Q: Which surface does this nanobody cover on its target, a catechol 2,3-dioxygenase-like lactoylglutathione lyase family enzyme from Actinomycetes?

Target: MPIALHHMIVPVADRDAAVAWFVDLLELREPYTDGFFRSVQLDDSIVLNFAPAPVPEPVHLAFLVDDDHFDRVQARFDADGTPYTADPPGRRPGEVGAVNPDGSGRRLYFRGHGHLLEVLTRRYTDVPAGSRSS

Starting nanobody: ELQLVESGGGLVQAGGSLTVSCAASGFVFGYSISGWSRQAPGKERELVAAISDDGSTYYADTVKGRFTISRDNAKNTLYLQMNSLKPEDTAMYYCAKLVMSDRGSKTYWGQGTQVTVSG

Co-folded model of the target and the binder:
């Protein structure tokens, strides 16, 4: 059986508000309670366990979404004033970036509940170890 | 082995106040979150309040402004002060501790103490 990520713990200071925000933004399945965790299953194998804990260092989470979902996220942020950028340093505010060097895919970065978050529409086309050619 | 023992439950009139306590014994190494969950008949167990090692607190919306969680580290005791109690607060109250370490996470539960709020 190939390796798969089964779950991760996501510390968030205001657990219930954070989970509601993630579920609404990312159109996730209905959350359930598991002790201190409020949990959401992303797909058939991966669970996010949101814990009511401080966030001493941000985690970067990137979510693969289809084009229509990306449009809904961007439209929501444009409407409610949530800042987003094409790049992690934030040098391109209000822009979307390309996912791959050939210009394919769209991505945007934003902050939420103490974490650096990203939605993107395409998987990487190259392995990370080498140069890419067009 | 970490053991948690609740006390202080009982019968109280609506609008009244009650403090429940949780004495911890034993030792478990790791970052921890301590808290109170409750379970009313026919309902799922819900997290009511929590306090992390650094003192940050969490409260369920149903109890915000009425309940206060606190901790006395010298006595290894966790408290839940419950004010303005309502009949819907009637439940078994469980002390719990989530310990997160380099070997994973585990939640320890107490046996529970009954709180009954009469109308």
């Amino acid at each position: 059986m190939p390796i798969a990520l089964h779950h991760m713990i996501v510390p968030v200071a205001d657990r219930d508000a954070a989970v509601a925000w993630f579920v609404d933004l990312l159109e996730l399945r209905e959350p359930y309670t598991d002790g201190f965790f409020r949990s959401v299953q992303l797909d058939d194998s991966i669970v996010l366990n949101f814990a009511p804990a401080p966030v001493p260092e941000p985690v970067h989470l990137a979510f693969l979404v289809d084009d229509d979902h990306f449009d809904r996220v961007q439209a929501r942020f444009d409407a409610d004033g949530t800042p987003y950028t094409a790049d992690p340093p934030g040098r391109r505010p209000g822009e979307v970036g390309a996912v791959n060097p050939d210009g394919s895919g769209r991505r945007l970065y934003f902050r939420g509940h103490g974490h650096l978050l990203e939605v993107l529409t395409r998987r990487y086309t190259d392995v990370p170890a080498g140069s890419r050619s067009s | 082995e970490l053991q948690l023992v609740e006390s202080g439950g009982g019968l109280v009139q609506a609008g009244g106040s009650l403090t429940v306590s949780c004495a911890a014994s034993g030792f478990v190494f790791g970052y921890s979150i301590s808290g109170w969950s409750r379970q009313a008949p026919g309902k799922e167990r819900e997290l009511v309040a929590a306090i992390s090692d650094d003192g940050s607190t969490y409260y369920a919306d149903t109890v915000k402004g009425r309940f206060t969680i606190s901790r006395d580290n010298a006595k290894n005791t966790l408290y839940l002060q419950m004010n303005s109690l309502k009949p819907e607060d009637t439940a078994m109250y469980y002390c719990a501790k989530l310990v997160m370490s380099d070997r994973g996470s585990k939640t320890y539960w107490g046996q529970g103490t009954q709180v009954t709020v009469s109308g």

A: It covers a largely hydrophobic patch made of the target's I9, G35, F36, F37, P52 and P54, along with the charged helix residues R15 and D16. Several binder side chains gather around target F36. Numbering runs sequentially along each chain and follows no antibody scheme. All structures and effects on binding here are a prediction model's presumably reasonable guesses, not measurements.

Q: What happens with the binder replacements Y58R and A96V?

A: Y58 in CDR2 hydrogen-bonds to target R15 and D16 and lies against P52, while A96 in CDR3 touches target F36. The variant is a poorer predicted binder, so the starting design remains the parent sequence, the best so far. No reliable pose emerges. Arginine may be repelled by target R15, or valine may crowd F36.

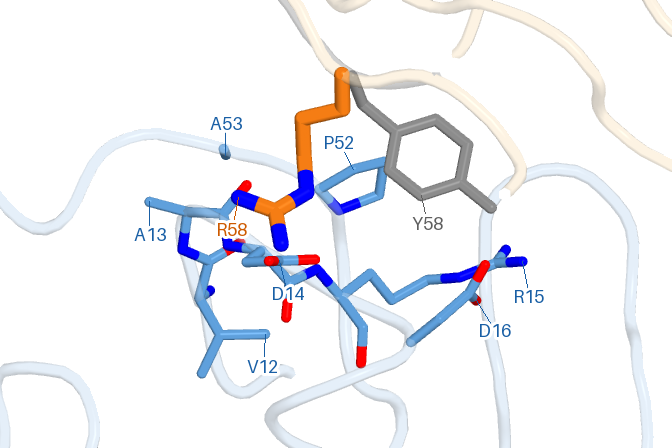
Y58R is laid onto the parent's pose near target R15, D16 and P52, with the old side chain gray, the new one orange and the target blue. Each close-up shows one of several predicted models, with close polar atoms joined by dashes; the text goes by what most predictions agree on, which may be fewer bonds.

Q: What about Y58W with M100F?

A: Y58 has those same contacts, and M100 in CDR3 rests on target I9. The modelled interface improves, and both replacements enter the parent sequence. W58 lies against target D14, R15 and P52 without the tyrosine's hydrogen bonds, and F100 keeps the contact with I9. The broader indole ring may compensate through packing, though this pair cannot apportion the credit.

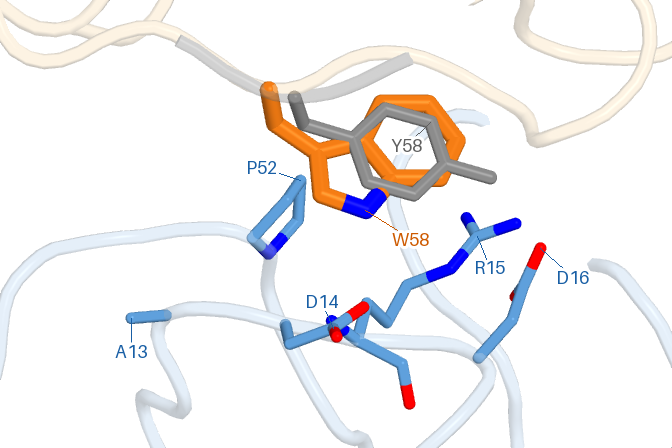
Y58W is shown beside target D14, R15, D16 and P52.

Q: How do D54M and A96L fare?

A: D54 in CDR2 grazes target P54, and A96 sits against target F36. This pair is expected to reduce affinity sharply and is dropped. M54 makes no lasting contact, L96 reaches target G35 and F36, and binder T107 loses its contact with F36. The larger leucine probably disturbs the fit around that ring.

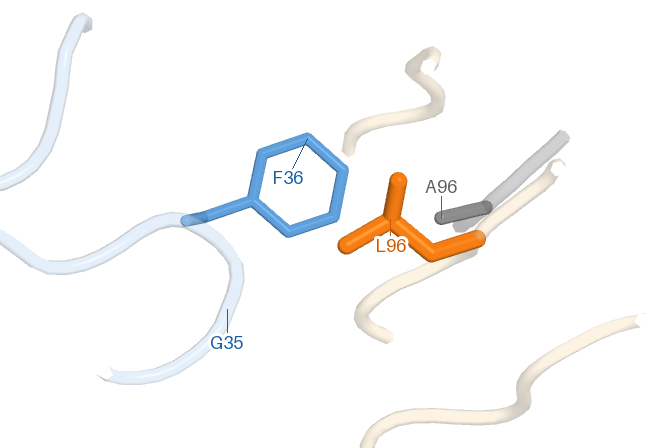
A96L is shown with target G35 and F36.

Q: And D54Y together with W58H?

A: D54 only brushes target P54, whereas W58 covers target D14, R15 and P52. The variant is a much poorer predicted binder, leaving the parent sequence in place. Its pose is uncertain, but the smaller, more polar histidine plausibly gives up packing that tryptophan supplies.

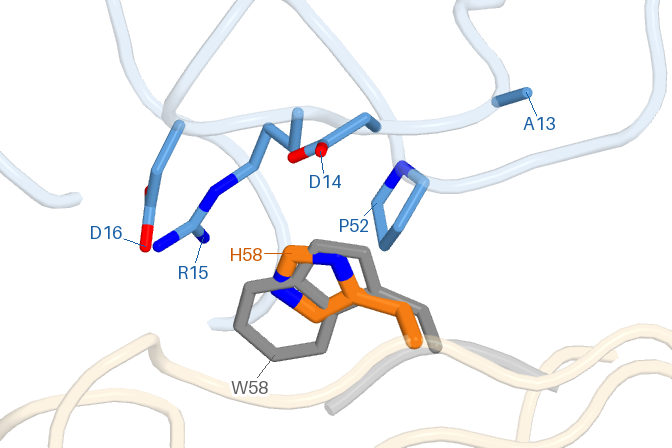
W58H appears next to target D14, R15 and P52.

Q: What do S34R and L98D do?

A: S34 in CDR1 lightly touches target F36, and L98 in CDR3 nestles against both F36 and F37. The modelled interface deteriorates badly, and neither is kept. There is no dependable pose to inspect. Burying charges beside these phenylalanines would probably be costly, because charged groups must shed their water.

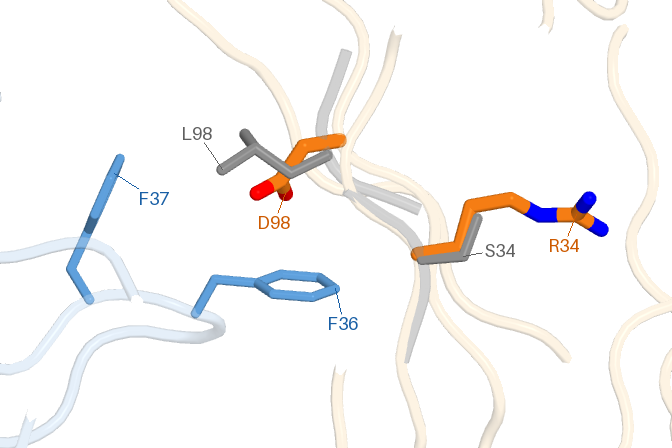
L98D and S34R are laid onto the parent's pose by target F36 and F37.

Q: Suppose L98Y is paired with D54M?

A: L98 contacts target F36 and F37, while D54 skims target P54. A large reduction in affinity is expected, so the parent sequence stands. The binder cannot be placed with confidence. Tyrosine may be too bulky or polar for the leucine's site, although D54M could also contribute.

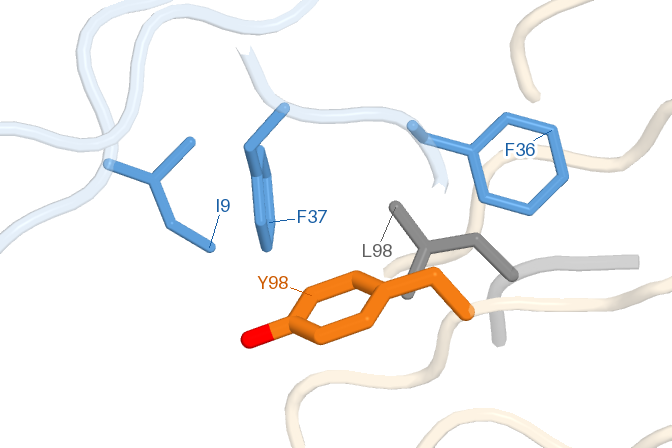
L98Y is shown among target I9, F36 and F37.

Q: What comes of S52K and S56N in CDR2?

A: Binder S52 lightly touches target P52, A53 and P54, and binder S56 rests on P54. This is a far poorer predicted binder and is set aside. With no trustworthy pose, one can only suggest that small serines let the loop approach the target where longer side chains would not fit.

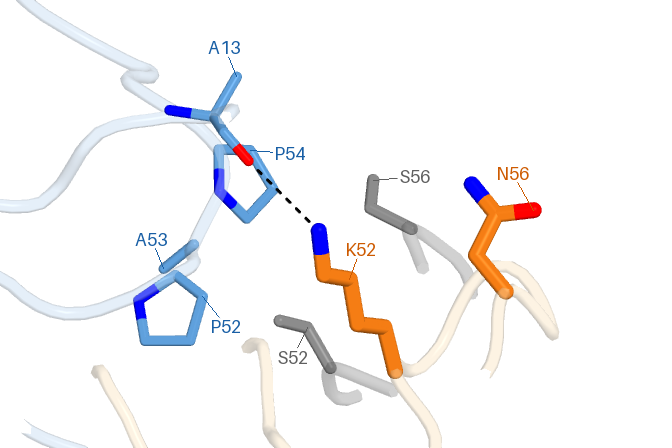
S52K and S56N are shown near target P52, A53 and P54.

Q: How about F29S and Y31N in CDR1?

A: F29 has no stable contact with the target, and Y31 just reaches target P54. Together the replacements are expected to enhance affinity, and both join the parent sequence. Neither new residue touches the target consistently, so contacts do not explain the gain. An effect on the loop's shape is one possibility.

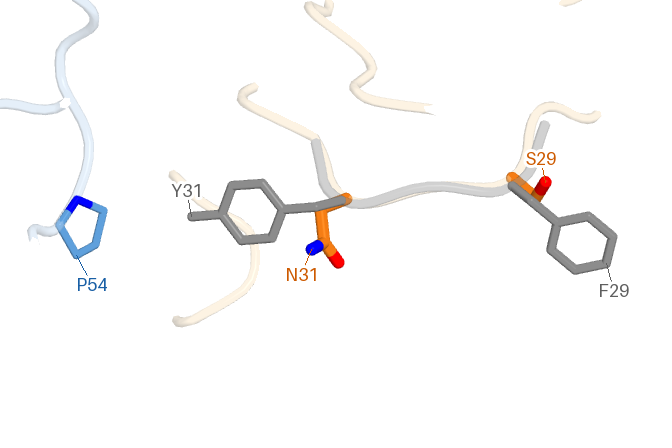
Y31N and F29S are shown with target P54.

Q: What follows from S34T with L98K?

A: S34 sits at the edge of target F36, and L98 lies on F36 and F37. The modelled interface deteriorates severely, so the pair is discarded. No clear pose results. As with aspartate, a charge at position 98 probably suits the aromatic patch poorly, but both of those variants also alter binder position 34.

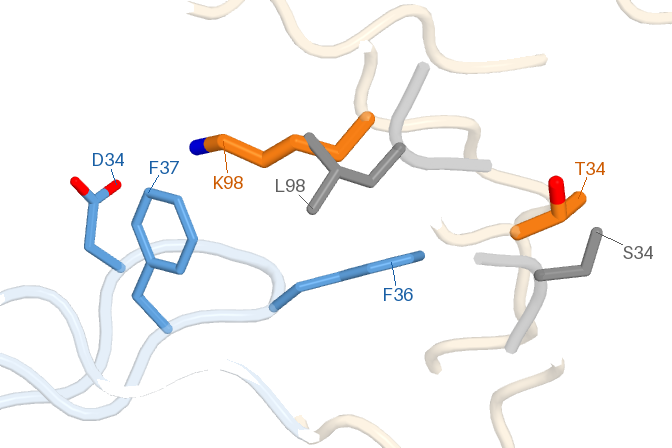
L98K and S34T appear beside target D34, F36 and F37.

Q: What if W58Y alone restores the tyrosine?

A: In the current parent sequence, W58 spans target D14, R15, D16 and P52. The reversion is expected to reduce affinity, so tryptophan stays. Y58 regains a hydrogen bond to target D16 and touches R15 and P52, but not D14. This isolates position 58 and suggests that broad packing is worth more here than the hydrogen bond.

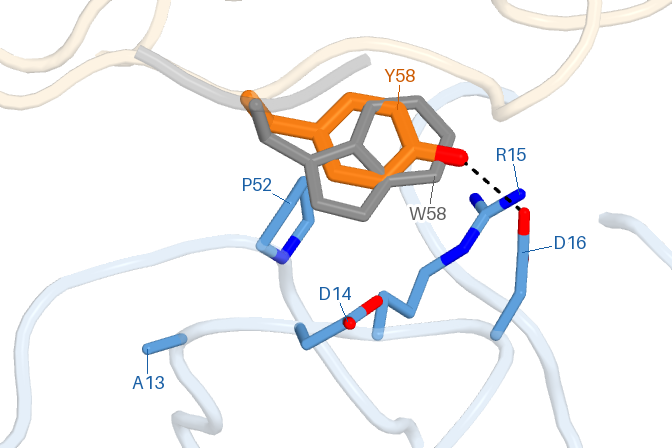
W58Y is shown against target D14, R15, D16 and P52.

Q: And F100L by itself?

A: F100 leans on target I9. Predicted affinity is essentially unchanged, and the parent sequence keeps phenylalanine. L100 only grazes I9, which suggests that close packing there matters little.

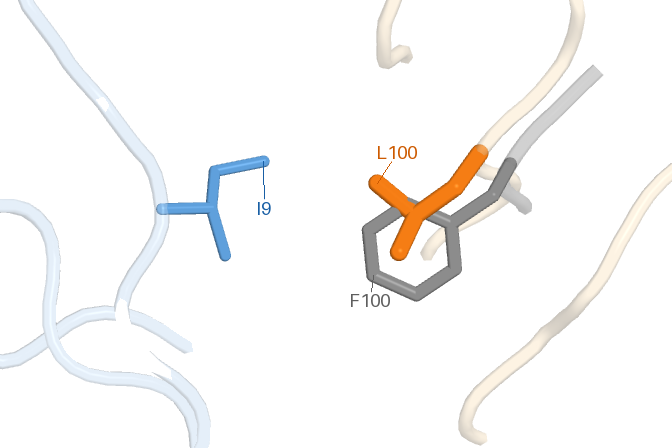
F100L is shown next to target I9.

Q: What does D102R do in CDR3?

A: D102 has no persistent contact with the target. The variant is a better predicted binder and becomes the parent sequence. R102 has no such contact either, so the reason is unclear. Reversing the charge might alter long-range electrostatics or the conformation of CDR3.

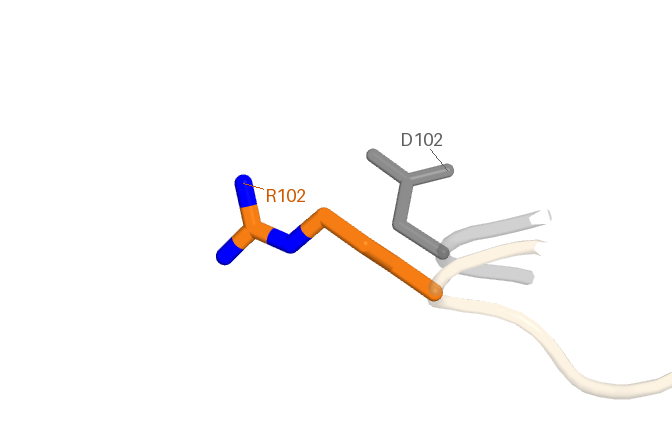
D102R is shown with no target residue close enough to draw.

Q: How does S105N fare?

A: S105 in CDR3 brushes target I9 and F37. The modelled interface holds about steady, and serine is retained. N105 makes the same glancing contacts, so this peripheral site seems to accept either small polar residue.

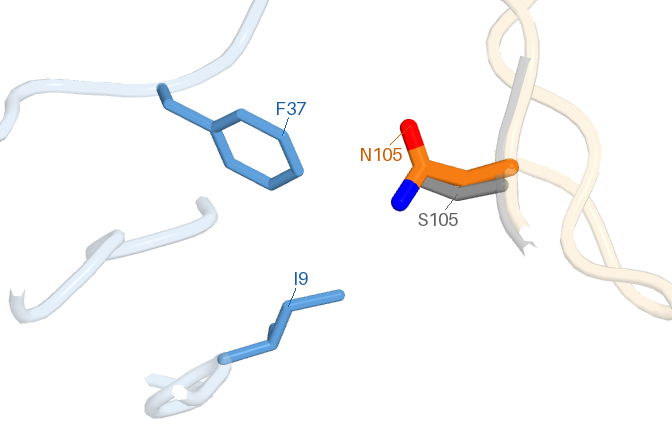
S105N appears near target I9 and F37.

Q: What about I33K with S52A?

A: I33 in CDR1 presses against target F36, and binder S52 now rests on target P54. Affinity is expected to fall steeply, and neither replacement is carried forward. The pose is unresolved. Lysine probably spoils the hydrophobic surroundings of F36, though losing the serine hydroxyl may matter too.

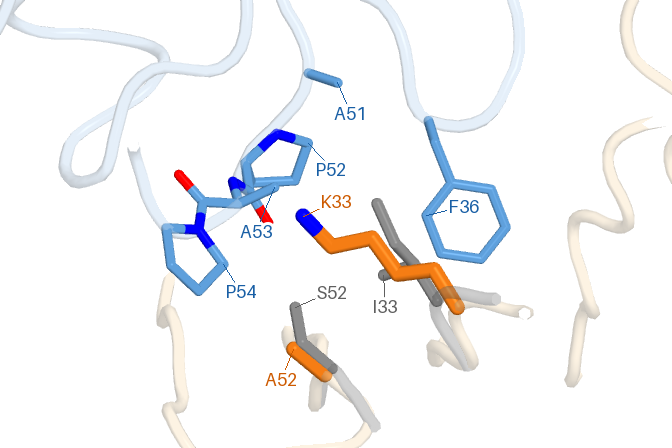
I33K and S52A are laid onto the parent's pose near target F36, P52 and P54.

Q: And S52L on its own?

A: Binder S52 again starts against target P54. The result is a much poorer predicted binder, so serine stays. L52 touches target A53 and P54, but binder S56 loses its contact with P54. Leucine seems to prop the loop away from the target, gaining a contact at its neighbour's expense.

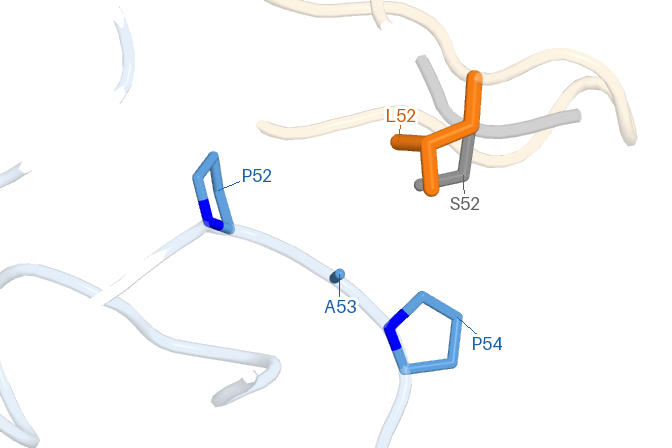
S52L is shown with target P52, A53 and P54.

Q: Which design comes out best overall?

A: The one carrying F29S, Y31N, Y58W, M100F and D102R. It is a far better predicted binder than the start, with moderate confidence in its modelled interface.

Final nanobody: ELQLVESGGGLVQAGGSLTVSCAASGFVSGNSISGWSRQAPGKERELVAAISDDGSTWYADTVKGRFTISRDNAKNTLYLQMNSLKPEDTAMYYCAKLVFSRRGSKTYWGQGTQVTVSG

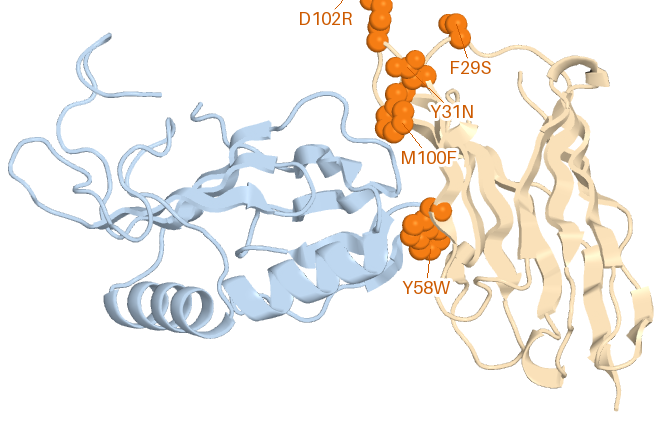
The final complex shows the target in pale blue and the binder in pale orange, with side chains that differ from the start as orange spheres.

Q: So what does this target want from a binder?

A: The predictions favor a close, mostly hydrophobic fit around target F36, formed by binder I33, L47, A50, A96, L98 and T107, with L98 also on target F37 and W109 on target G35. They favor tryptophan at binder position 58, spread over target D14, R15 and P52, and small serines at 52 and 56 against target P54. Binder position 100 accepts phenylalanine or leucine, and 105 serine or asparagine. Outside the steady contacts, R102 and the S29 and N31 pair are preferred for uncertain reasons.

The predictions argue against bulk at binder position 52 and a smaller ring at 58. They also discourage charge or extra bulk around target F36, at binder positions 33, 34, 96 and 98, although that evidence comes entirely from paired replacements.